# Design review: a minibinder against an Acidithiobacillus diguanylate cyclase/phosphodiesterase

A tryptophan stands out at this site, on a target helix that also presents a histidine, several leucines, a glycine and a glutamate. Nearby loops offer backbone groups for hydrogen bonding. The target is a diguanylate cyclase/phosphodiesterase from Acidithiobacillus, possibly a single domain of it, and the binder is a helical minibinder of 85 residues.

Target sequence: MIVIHNQRVKSFIGALHSSAPFPALVTEPDAENSCHLGLWLLGEGKLQYGGNAALYRQLQERHARLHALAREAKALYDAGDKKGALQKGMDLERENEKLMALLKQ

Starting binder: SLREEKERKIREIRRRLERARRRIAKLPKKYTVIRNLYRVLARKFRKLERHAGDNPQWFFETADAIMFGLNILENAIRRAERAEQ

Folding the sequences together gives this model.
């Protein structure tokens, strides 16, 4: 699951720099409940982290923030503000690092 | 063809969801994680069917995510069934 998730993040960042297609599931309105990591959190992730309500809530919040940053970056990209989109992409990468650190706890 | 590949994915996902539903119906109601994951995947599959003719990239990405979720669901069902033996 982590490998698939990080590949999707890398593909999204790559699309911000190029004409490549954006991964479809990153920017959907409910993506945090329907991407690979989201589905994992609902299943095995709930069993693994659900006993620590604070940690599980932090995972959900950071994951939702990650997708919100992706939507913002895509919106800037679609509006022609490529510099703004790339800056938002850097914010997304930093948020992903925090999310990965939580998953390692 | 592209259409044939989409139809095969839909048939496989439908079959796996139907089988999962029947297995879940035999489990005690305490397995709320399993039941919730099933509902999410079933809802996502209905959206996949409804929009199958739209964007091919979206279709196959969504189908792959559903199949990933089905793998998780089927494993969880299997563990629950063993626990109830």
């Amino acid at each position: 699951m982590i490998v698939i998730h990080n590949q999707r993040v890398k593909s999204f960042i790559g699309a911000l720099h190029s004409s490549a297609p954006f991964p479809a599931l990153v920017t959907e309105p409910d993506a945090e409940n329907s991407c690979h990591l989201g589905l994992w959190l609902l299943g095995e992730g709930k069993l693994q982290y659900g006993g620590n309500a604070a940690l599980y809530r932090q995972l959900q919040e950071r994951h939702a923030r990650l997708h919100a940053l992706a939507r913002e970056a895509k919106a800037l990209y679609d509006a022609g503000d490529k510099k703004g989109a790339l800056q938002k992409g850097m914010d997304l990468e930093r948020e992903n690092e925090k999310l990965m650190a939580l998953l390692k706890q | 063809s592209l259409r044939e590949e989409k139809e095969r994915k839909i048939r496989e996902i439908r079959r796996r969801l139907e089988r999962a539903r029947r297995r879940i119906a035999k489990l005690p109601k305490k397995y709320t994680v399993i039941r919730n994951l099933y509902r999410v995947l079933a809802r996502k599959f209905r959206k996949l069917e409804r929009h199958a003719g739209d964007n091919p990239q979206w279709f196959f990405e969504t189908a792959d995510a559903i199949m990933f979720g089905l793998n998780i669901l089927e494993n969880a069902i299997r563990r629950a069934e063993r626990a109830e033996q």

Every structure and binding outcome here comes from a computational prediction, not from a measurement.

The binder meets the target with its second and third helices. Each variant is made from the parent, meaning the best design up to that point, and is compared with it.

## 1. Isoleucine in place of Asn36, tryptophan in place of Glu61

Let's talk about isoleucine in place of Asn36 together with tryptophan in place of Glu61: the pair is predicted to hurt binding badly. In the parent, Asn36 on helix 2 only grazes target Leu42. Glu61 on helix 3 is much more involved, forming a salt bridge with target Arg8, lying against Pro23, Ala24 and Leu25, and hydrogen bonding to that loop's backbone.

The variant cannot be placed on the target with any confidence. A bulky indole may not fit where the glutamate sits, but the two mutations are not separated here. Neither is kept.

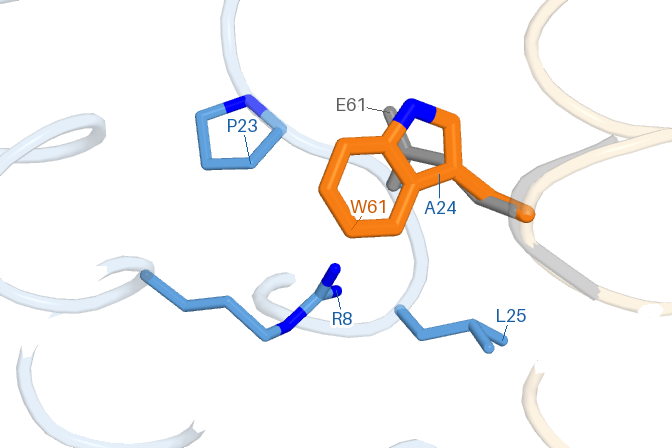
Tryptophan (orange) in place of binder Glu61 (gray), with target Arg8, Pro23, Ala24 and Leu25 in blue. Dashes in these pictures mark polar contacts in a single prediction; only those that persist from model to model count as bonds in the text.

## 2. Leucine in place of Val40

One would expect the variant with leucine in place of Val40 to bind far more weakly than the parent. The valine, on helix 2, rests against target Leu42, whereas leucine only brushes target Asn33, Leu39 and Leu42. Binder Leu41 also loses target Leu39, and binder Glu61 loses its hydrogen bond to target Leu25.

A new salt bridge from binder Lys44 to target Asp30 does not compensate. The longer side chain probably disturbs how helix 2 sits, and valine stays.

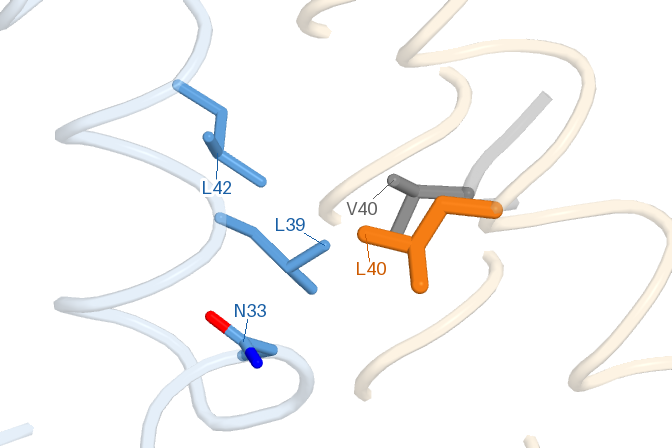
Leucine in place of binder Val40, with target Asn33, Leu39 and Leu42.

## 3. Aspartate in place of Glu61, tyrosine in place of Phe68

What aspartate in place of Glu61 and tyrosine in place of Phe68 do, basically, is reduce predicted binding. The shorter aspartate keeps its links to target Arg8 and Ala24 but no longer reaches Pro23 or Leu25. Tyrosine, on helix 3, lies against target Met1, His36 and Trp40 just as phenylalanine does.

Elsewhere, binder Trp58 loses its hydrogen bond to target Glu28, while binder Lys44 pairs with target Asp30. The cost could come from thinner loop contact or from a hydroxyl in largely nonpolar surroundings. Both mutations are dropped.

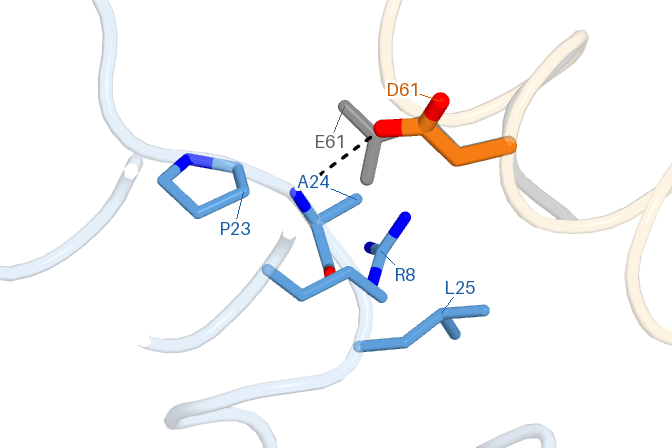
Aspartate in place of binder Glu61, with target Arg8, Pro23, Ala24 and Leu25.

## 4. Arginine in place of Lys44

Judged against the parent, the variant with arginine in place of Lys44 has a firmer predicted hold on the target. The lysine, on helix 2, touches target Ser34 and hydrogen bonds to it. Arginine stays against Ser34 but trades that bond for a salt bridge with target Glu28.

Its broad guanidinium group may simply find a better polar contact here than lysine does, enough to outweigh the hydrogen bond lost between binder Glu61 and target Leu25. This variant becomes the parent.

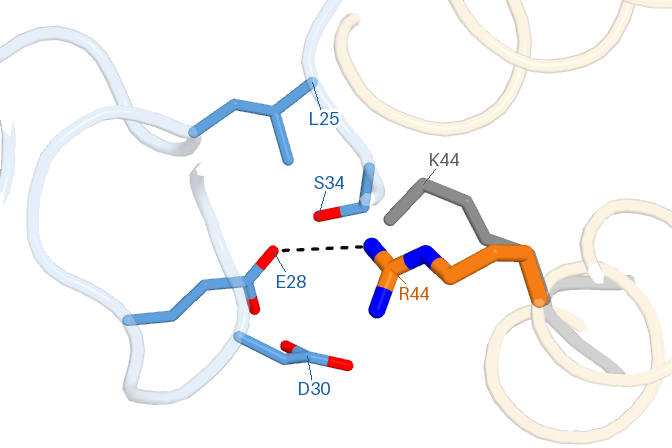
Arginine in place of binder Lys44, with target Leu25, Glu28, Asp30 and Ser34.

## 5. Methionine in place of Leu41

Applied to the parent, methionine in place of Leu41 is computed to disfavor binding. Both side chains reach from helix 2 to target Leu39, so the contacts do not explain the difference. Possibly the compact, branched leucine fits more snugly than the flexible methionine. Leucine is retained.

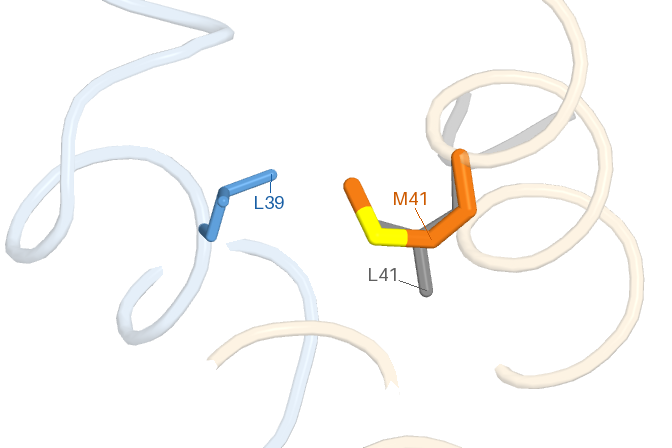
Methionine in place of binder Leu41, beside target Leu39.

## 6. Leucine in place of Ala76

Leucine in place of Ala76 gives what is expected to be a better binder than the parent. Alanine, on helix 3, makes no lasting contact, but leucine reaches target Gly43. Because glycine has no side chain, it leaves a hollow on a helix that a nonpolar group can cover, which plausibly accounts for the gain.

Binder Phe68 also picks up target Ile4, and binder Asn75 hydrogen bonds to target Glu44. Leu76 is carried forward alongside Arg44.

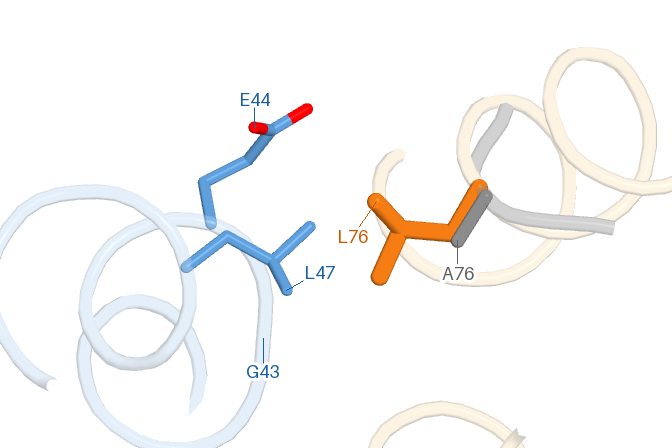
Leucine in place of binder Ala76, with target Gly43, Glu44 and Leu47.

## 7. Asparagine in place of Gly53

Consider asparagine in place of Gly53, which makes no real difference to predicted binding. The position lies in a binder loop, where neither residue keeps in contact with the target. Asparagine can adopt some of the backbone shapes typical of glycine, which may be why the loop tolerates it. The parent is unchanged.

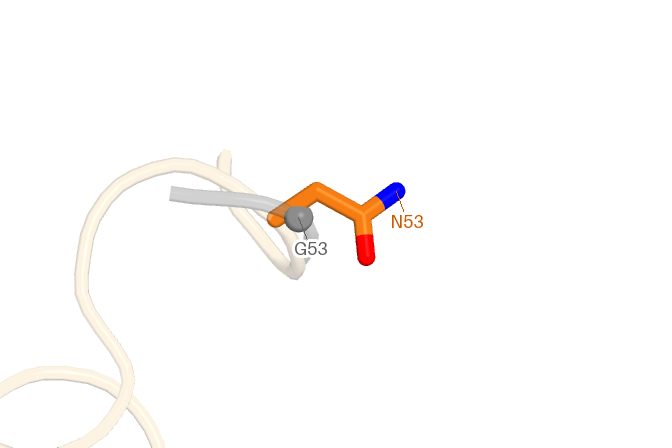
Asparagine in place of binder Gly53, with no target residue near enough to draw.

## 8. Phenylalanine in place of Leu41

With phenylalanine in place of Leu41, one would expect much weaker binding than the parent's. Leucine sits against target Leu39, while the variant yields no reliable bound arrangement whose contacts could be read. Taken with the methionine result, this suggests that the position depends on leucine's shape, and that being hydrophobic is not enough. Leu41 stays.

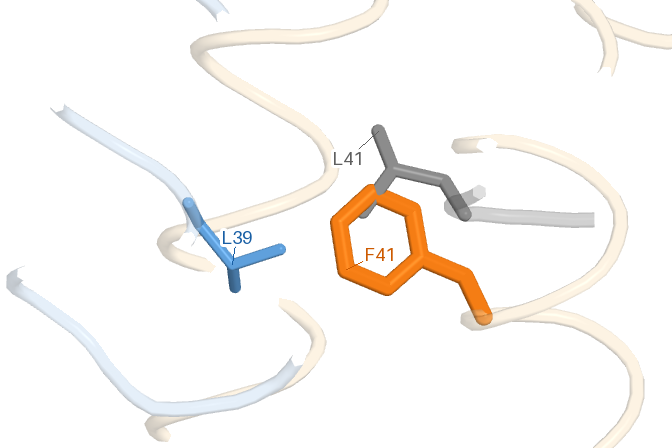
Phenylalanine in place of binder Leu41, beside target Leu39.

## 9. Phenylalanine in place of Leu37, proline in place of Leu76

In essence, phenylalanine in place of Leu37 and proline in place of Leu76 sharply reduce modelled binding. On helix 2, the phenylalanine settles against target Leu39, Leu42 and Gly43, which leucine only skims. On helix 3, proline touches target Leu47 instead of Gly43. Binder Val33 also leaves that glycine and binder Asn75 loses target Glu44, although binder Glu61 regains its bond to target Leu25.

Proline lacks the backbone hydrogen that a helix needs, making it the natural suspect, but crowding by the new ring cannot be excluded. Neither mutation is kept.

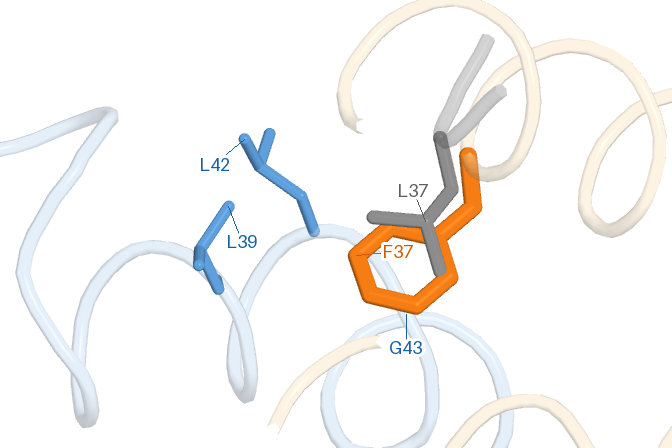
Phenylalanine in place of binder Leu37, with target Leu39, Leu42 and Gly43.

## 10. Arginine in place of Glu18, asparagine in place of Arg44

With arginine in place of Glu18 and asparagine in place of Arg44, the computed hold on the target is firmer than the parent's. Position 18, on helix 1, has no stable target contact before or after. Asn44 gives up target Glu28 and Ser34 and instead hydrogen bonds to the backbone of target Asn33. Binder Glu61 slips away from target Pro23 and Leu25.

These contacts do not obviously add up to a gain. A short amide may cost less to hold in place than arginine, or Arg18 may act through the binder's fold or charge. Both mutations enter the new parent, with the credit unresolved.

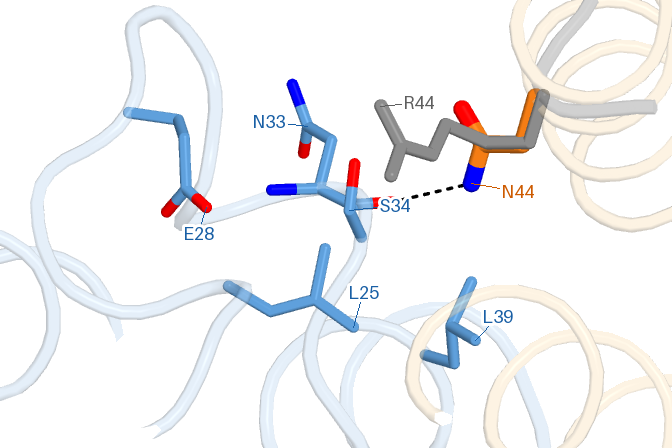
Asparagine in place of binder Arg44, with target Leu25, Glu28, Asn33, Ser34 and Leu39.

## 11. Arginine in place of Thr62

Applied to this parent, arginine in place of Thr62 is predicted to be binding-neutral. From helix 3, it keeps threonine's contact with target Leu25 and adds a salt bridge to target Asp30 and a hydrogen bond to target Ser34. Binder Val40 gains target Asn33 and binder Asp64 bonds to target His36, but binder Trp58 loses target Ala24.

Polar groups must shed water to pair up, which may cancel the benefit. Threonine remains.

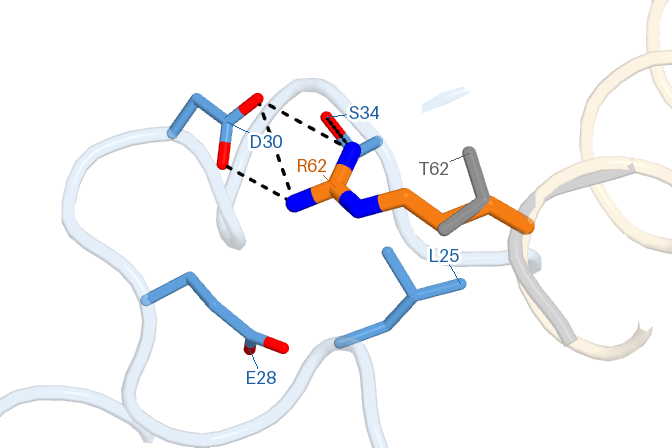
Arginine in place of binder Thr62, with target Leu25, Glu28, Asp30 and Ser34.

## 12. Glutamate in place of Lys47, isoleucine in place of Phe68

Glutamate in place of Lys47 with isoleucine in place of Phe68: by prediction, a far poorer binder than the parent. Binder position 47, on helix 2, does not steadily engage the target in either form. Phe68 spans target Met1, Ile4, His36 and Trp40, and isoleucine retains only His36.

Losing the broad aromatic ring is the likelier cause, although the charge reversal is not tested alone. The parent stands.

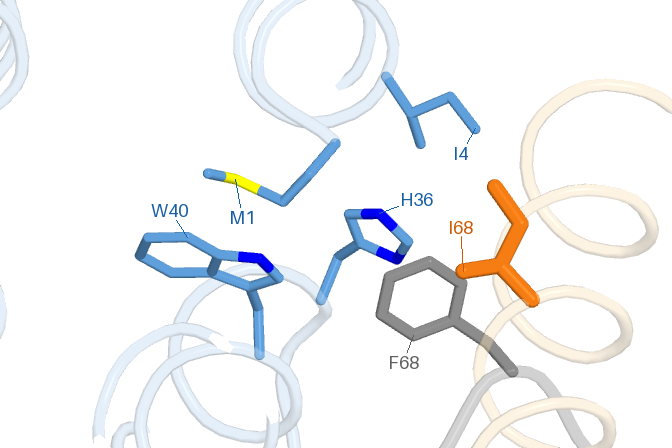
Isoleucine in place of binder Phe68, with target Met1, Ile4, His36 and Trp40.

## 13. Isoleucine in place of Val33, glycine in place of Gln57

Take isoleucine in place of Val33 with glycine in place of Gln57: modelled binding hardly changes. On helix 2, isoleucine is beta-branched like valine and covers the same target Gly43, Lys46 and Leu47. On helix 3, glycine removes the hydrogen bond to the backbone of target Phe22, while binder Leu76 gains target Leu47.

That hydrogen bond seems dispensable, unless the two mutations offset each other. Neither is adopted.

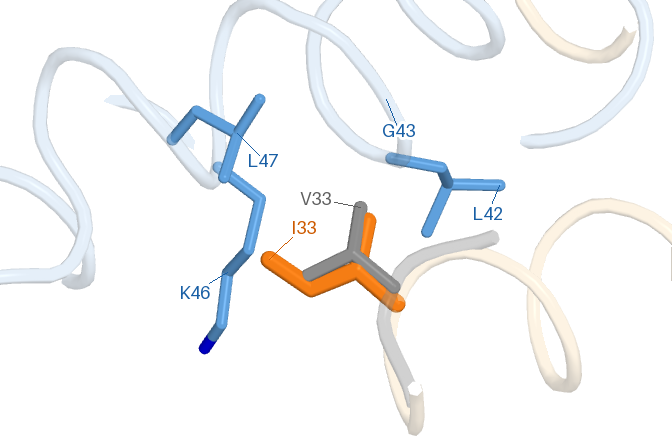
Isoleucine in place of binder Val33, with target Leu42, Gly43, Lys46 and Leu47.

## 14. Lysine in place of Glu61

One would expect the variant with lysine in place of Glu61 to bind about as tightly as the parent. Lysine still leans on target Ala24 but has neither the backbone hydrogen bond there nor the salt bridge to target Arg8. Binder Gln57 lets go of target Phe22, and binder Ile72 gains target Gly43.

Since even a charge reversal is tolerated, the salt bridge appears to contribute little in this parent. Any harm from tryptophan or aspartate at this position may have more to do with shape. Glu61 stays.

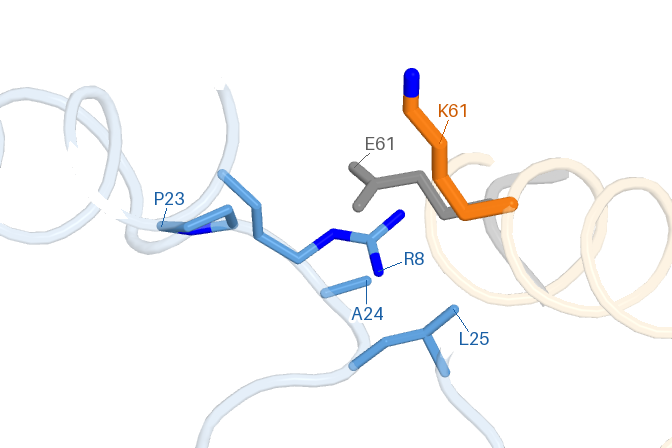
Lysine in place of binder Glu61, with target Arg8, Pro23, Ala24 and Leu25.

## 15. Glutamate in place of Asp64

What glutamate in place of Asp64 does, basically, is leave predicted binding as it was. Aspartate, on helix 3, scarcely reaches target His36, whereas the longer glutamate lies against it and forms a hydrogen bond. The cost of ordering a more flexible side chain may absorb the gain. The mutation is not carried forward.

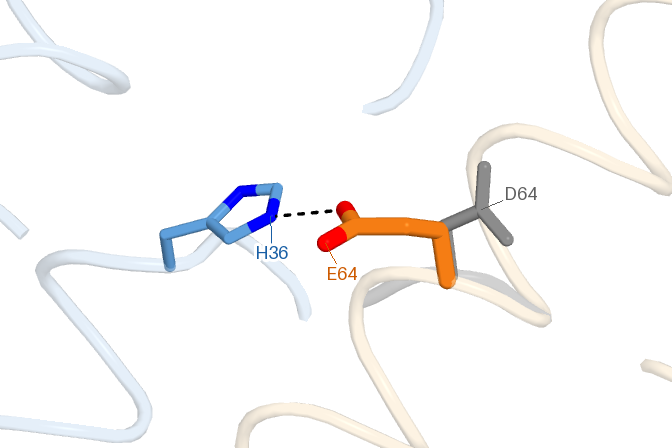
Glutamate in place of binder Asp64, beside target His36.

## 16. Isoleucine in place of Ala65

Judged against the parent, isoleucine in place of Ala65 makes the modelled hold neither firmer nor looser. Alanine, on helix 3, is in glancing contact with target Leu25, Ser34, His36 and Leu39. Isoleucine presses on target Leu25, Cys35 and His36, while binder Val40 gains target Asn33 and binder Asn44 bonds to target Ser34.

There seems to be room for a larger residue, but the contacts do not explain why filling it earns nothing. Alanine is retained.

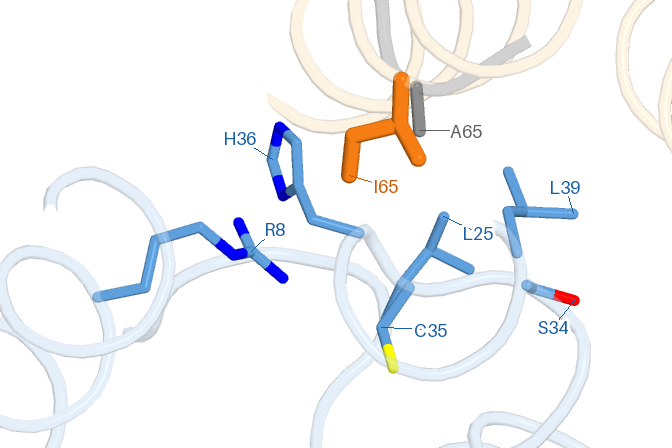
Isoleucine in place of binder Ala65, with target Leu25, Ser34, Cys35, His36 and Leu39.

## 17. Isoleucine in place of Asn36, histidine in place of Lys47

Applied together, isoleucine in place of Asn36 and histidine in place of Lys47 are computed to be neutral for binding. Isoleucine loses asparagine's faint touch on target Leu42, and binder position 47 remains without a steady partner.

Both helix 2 positions look peripheral. This points toward Trp61 in variant 1 and Ile68 in variant 12 as the damaging mutations, though the former has a different parent and the latter a different residue at 47. The parent is kept.

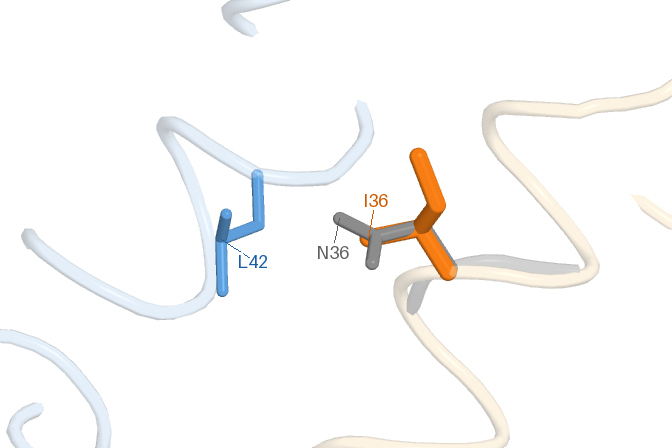
Isoleucine in place of binder Asn36, near target Leu42.

## 18. Serine in place of Ile72

Serine in place of Ile72 gives a binder predicted to be on par with the parent. Isoleucine, on helix 3, rests on target Trp40, while the small, polar serine merely grazes target Glu44. The contacts do not show why this loss goes unpunished, though binder Phe68 may cover the tryptophan well enough alone. Isoleucine stays.

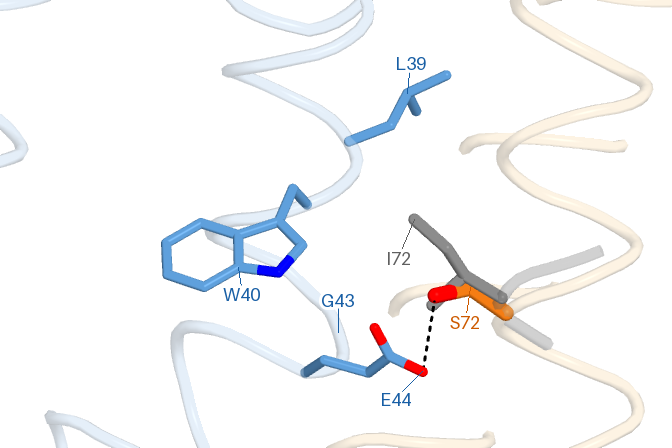
Serine in place of binder Ile72, with target Leu39, Trp40, Gly43 and Glu44.

## The resulting design

The best design is variant 10, which is predicted to bind far better than the starting binder. It carries arginine in place of Glu18, asparagine in place of Lys44 and leucine in place of Ala76.

Final binder: SLREEKERKIREIRRRLRRARRRIAKLPKKYTVIRNLYRVLARNFRKLERHAGDNPQWFFETADAIMFGLNILENLIRRAERAEQ

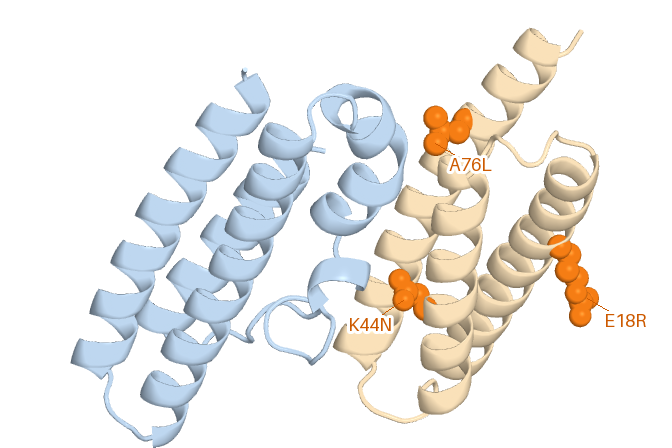
The final complex, with the target in pale blue, the binder in pale orange and the side chains that differ from the start as orange spheres.

## What this target wants from a binder

The predictions favor closely fitted nonpolar side chains along the target helix that runs through His36, Leu39, Trp40, Leu42 and Gly43. On binder helix 2, that means valine at 40 against target Leu42 and leucine at 41 against target Leu39. On helix 3, it means leucine at 76 over target Gly43 and phenylalanine at 68 across target Met1, Ile4, His36 and Trp40, although the evidence for that ring comes only from paired mutations.

At binder position 44, the predictions favor a well-placed polar group. Arginine does better than lysine, and asparagine bonded to the backbone of target Asn33 does better still when accompanied by Arg18. Extra contacts from binder positions 62, 64 and 65 bring no predicted benefit, and the final design tolerates lysine at 61 or serine at 72.

The changes to avoid, on these predictions, are leucine at binder position 40 and methionine or phenylalanine at 41. With less certainty, because each comes with a second mutation, the same goes for tryptophan at 61, a nonaromatic residue at 68 and proline at 76.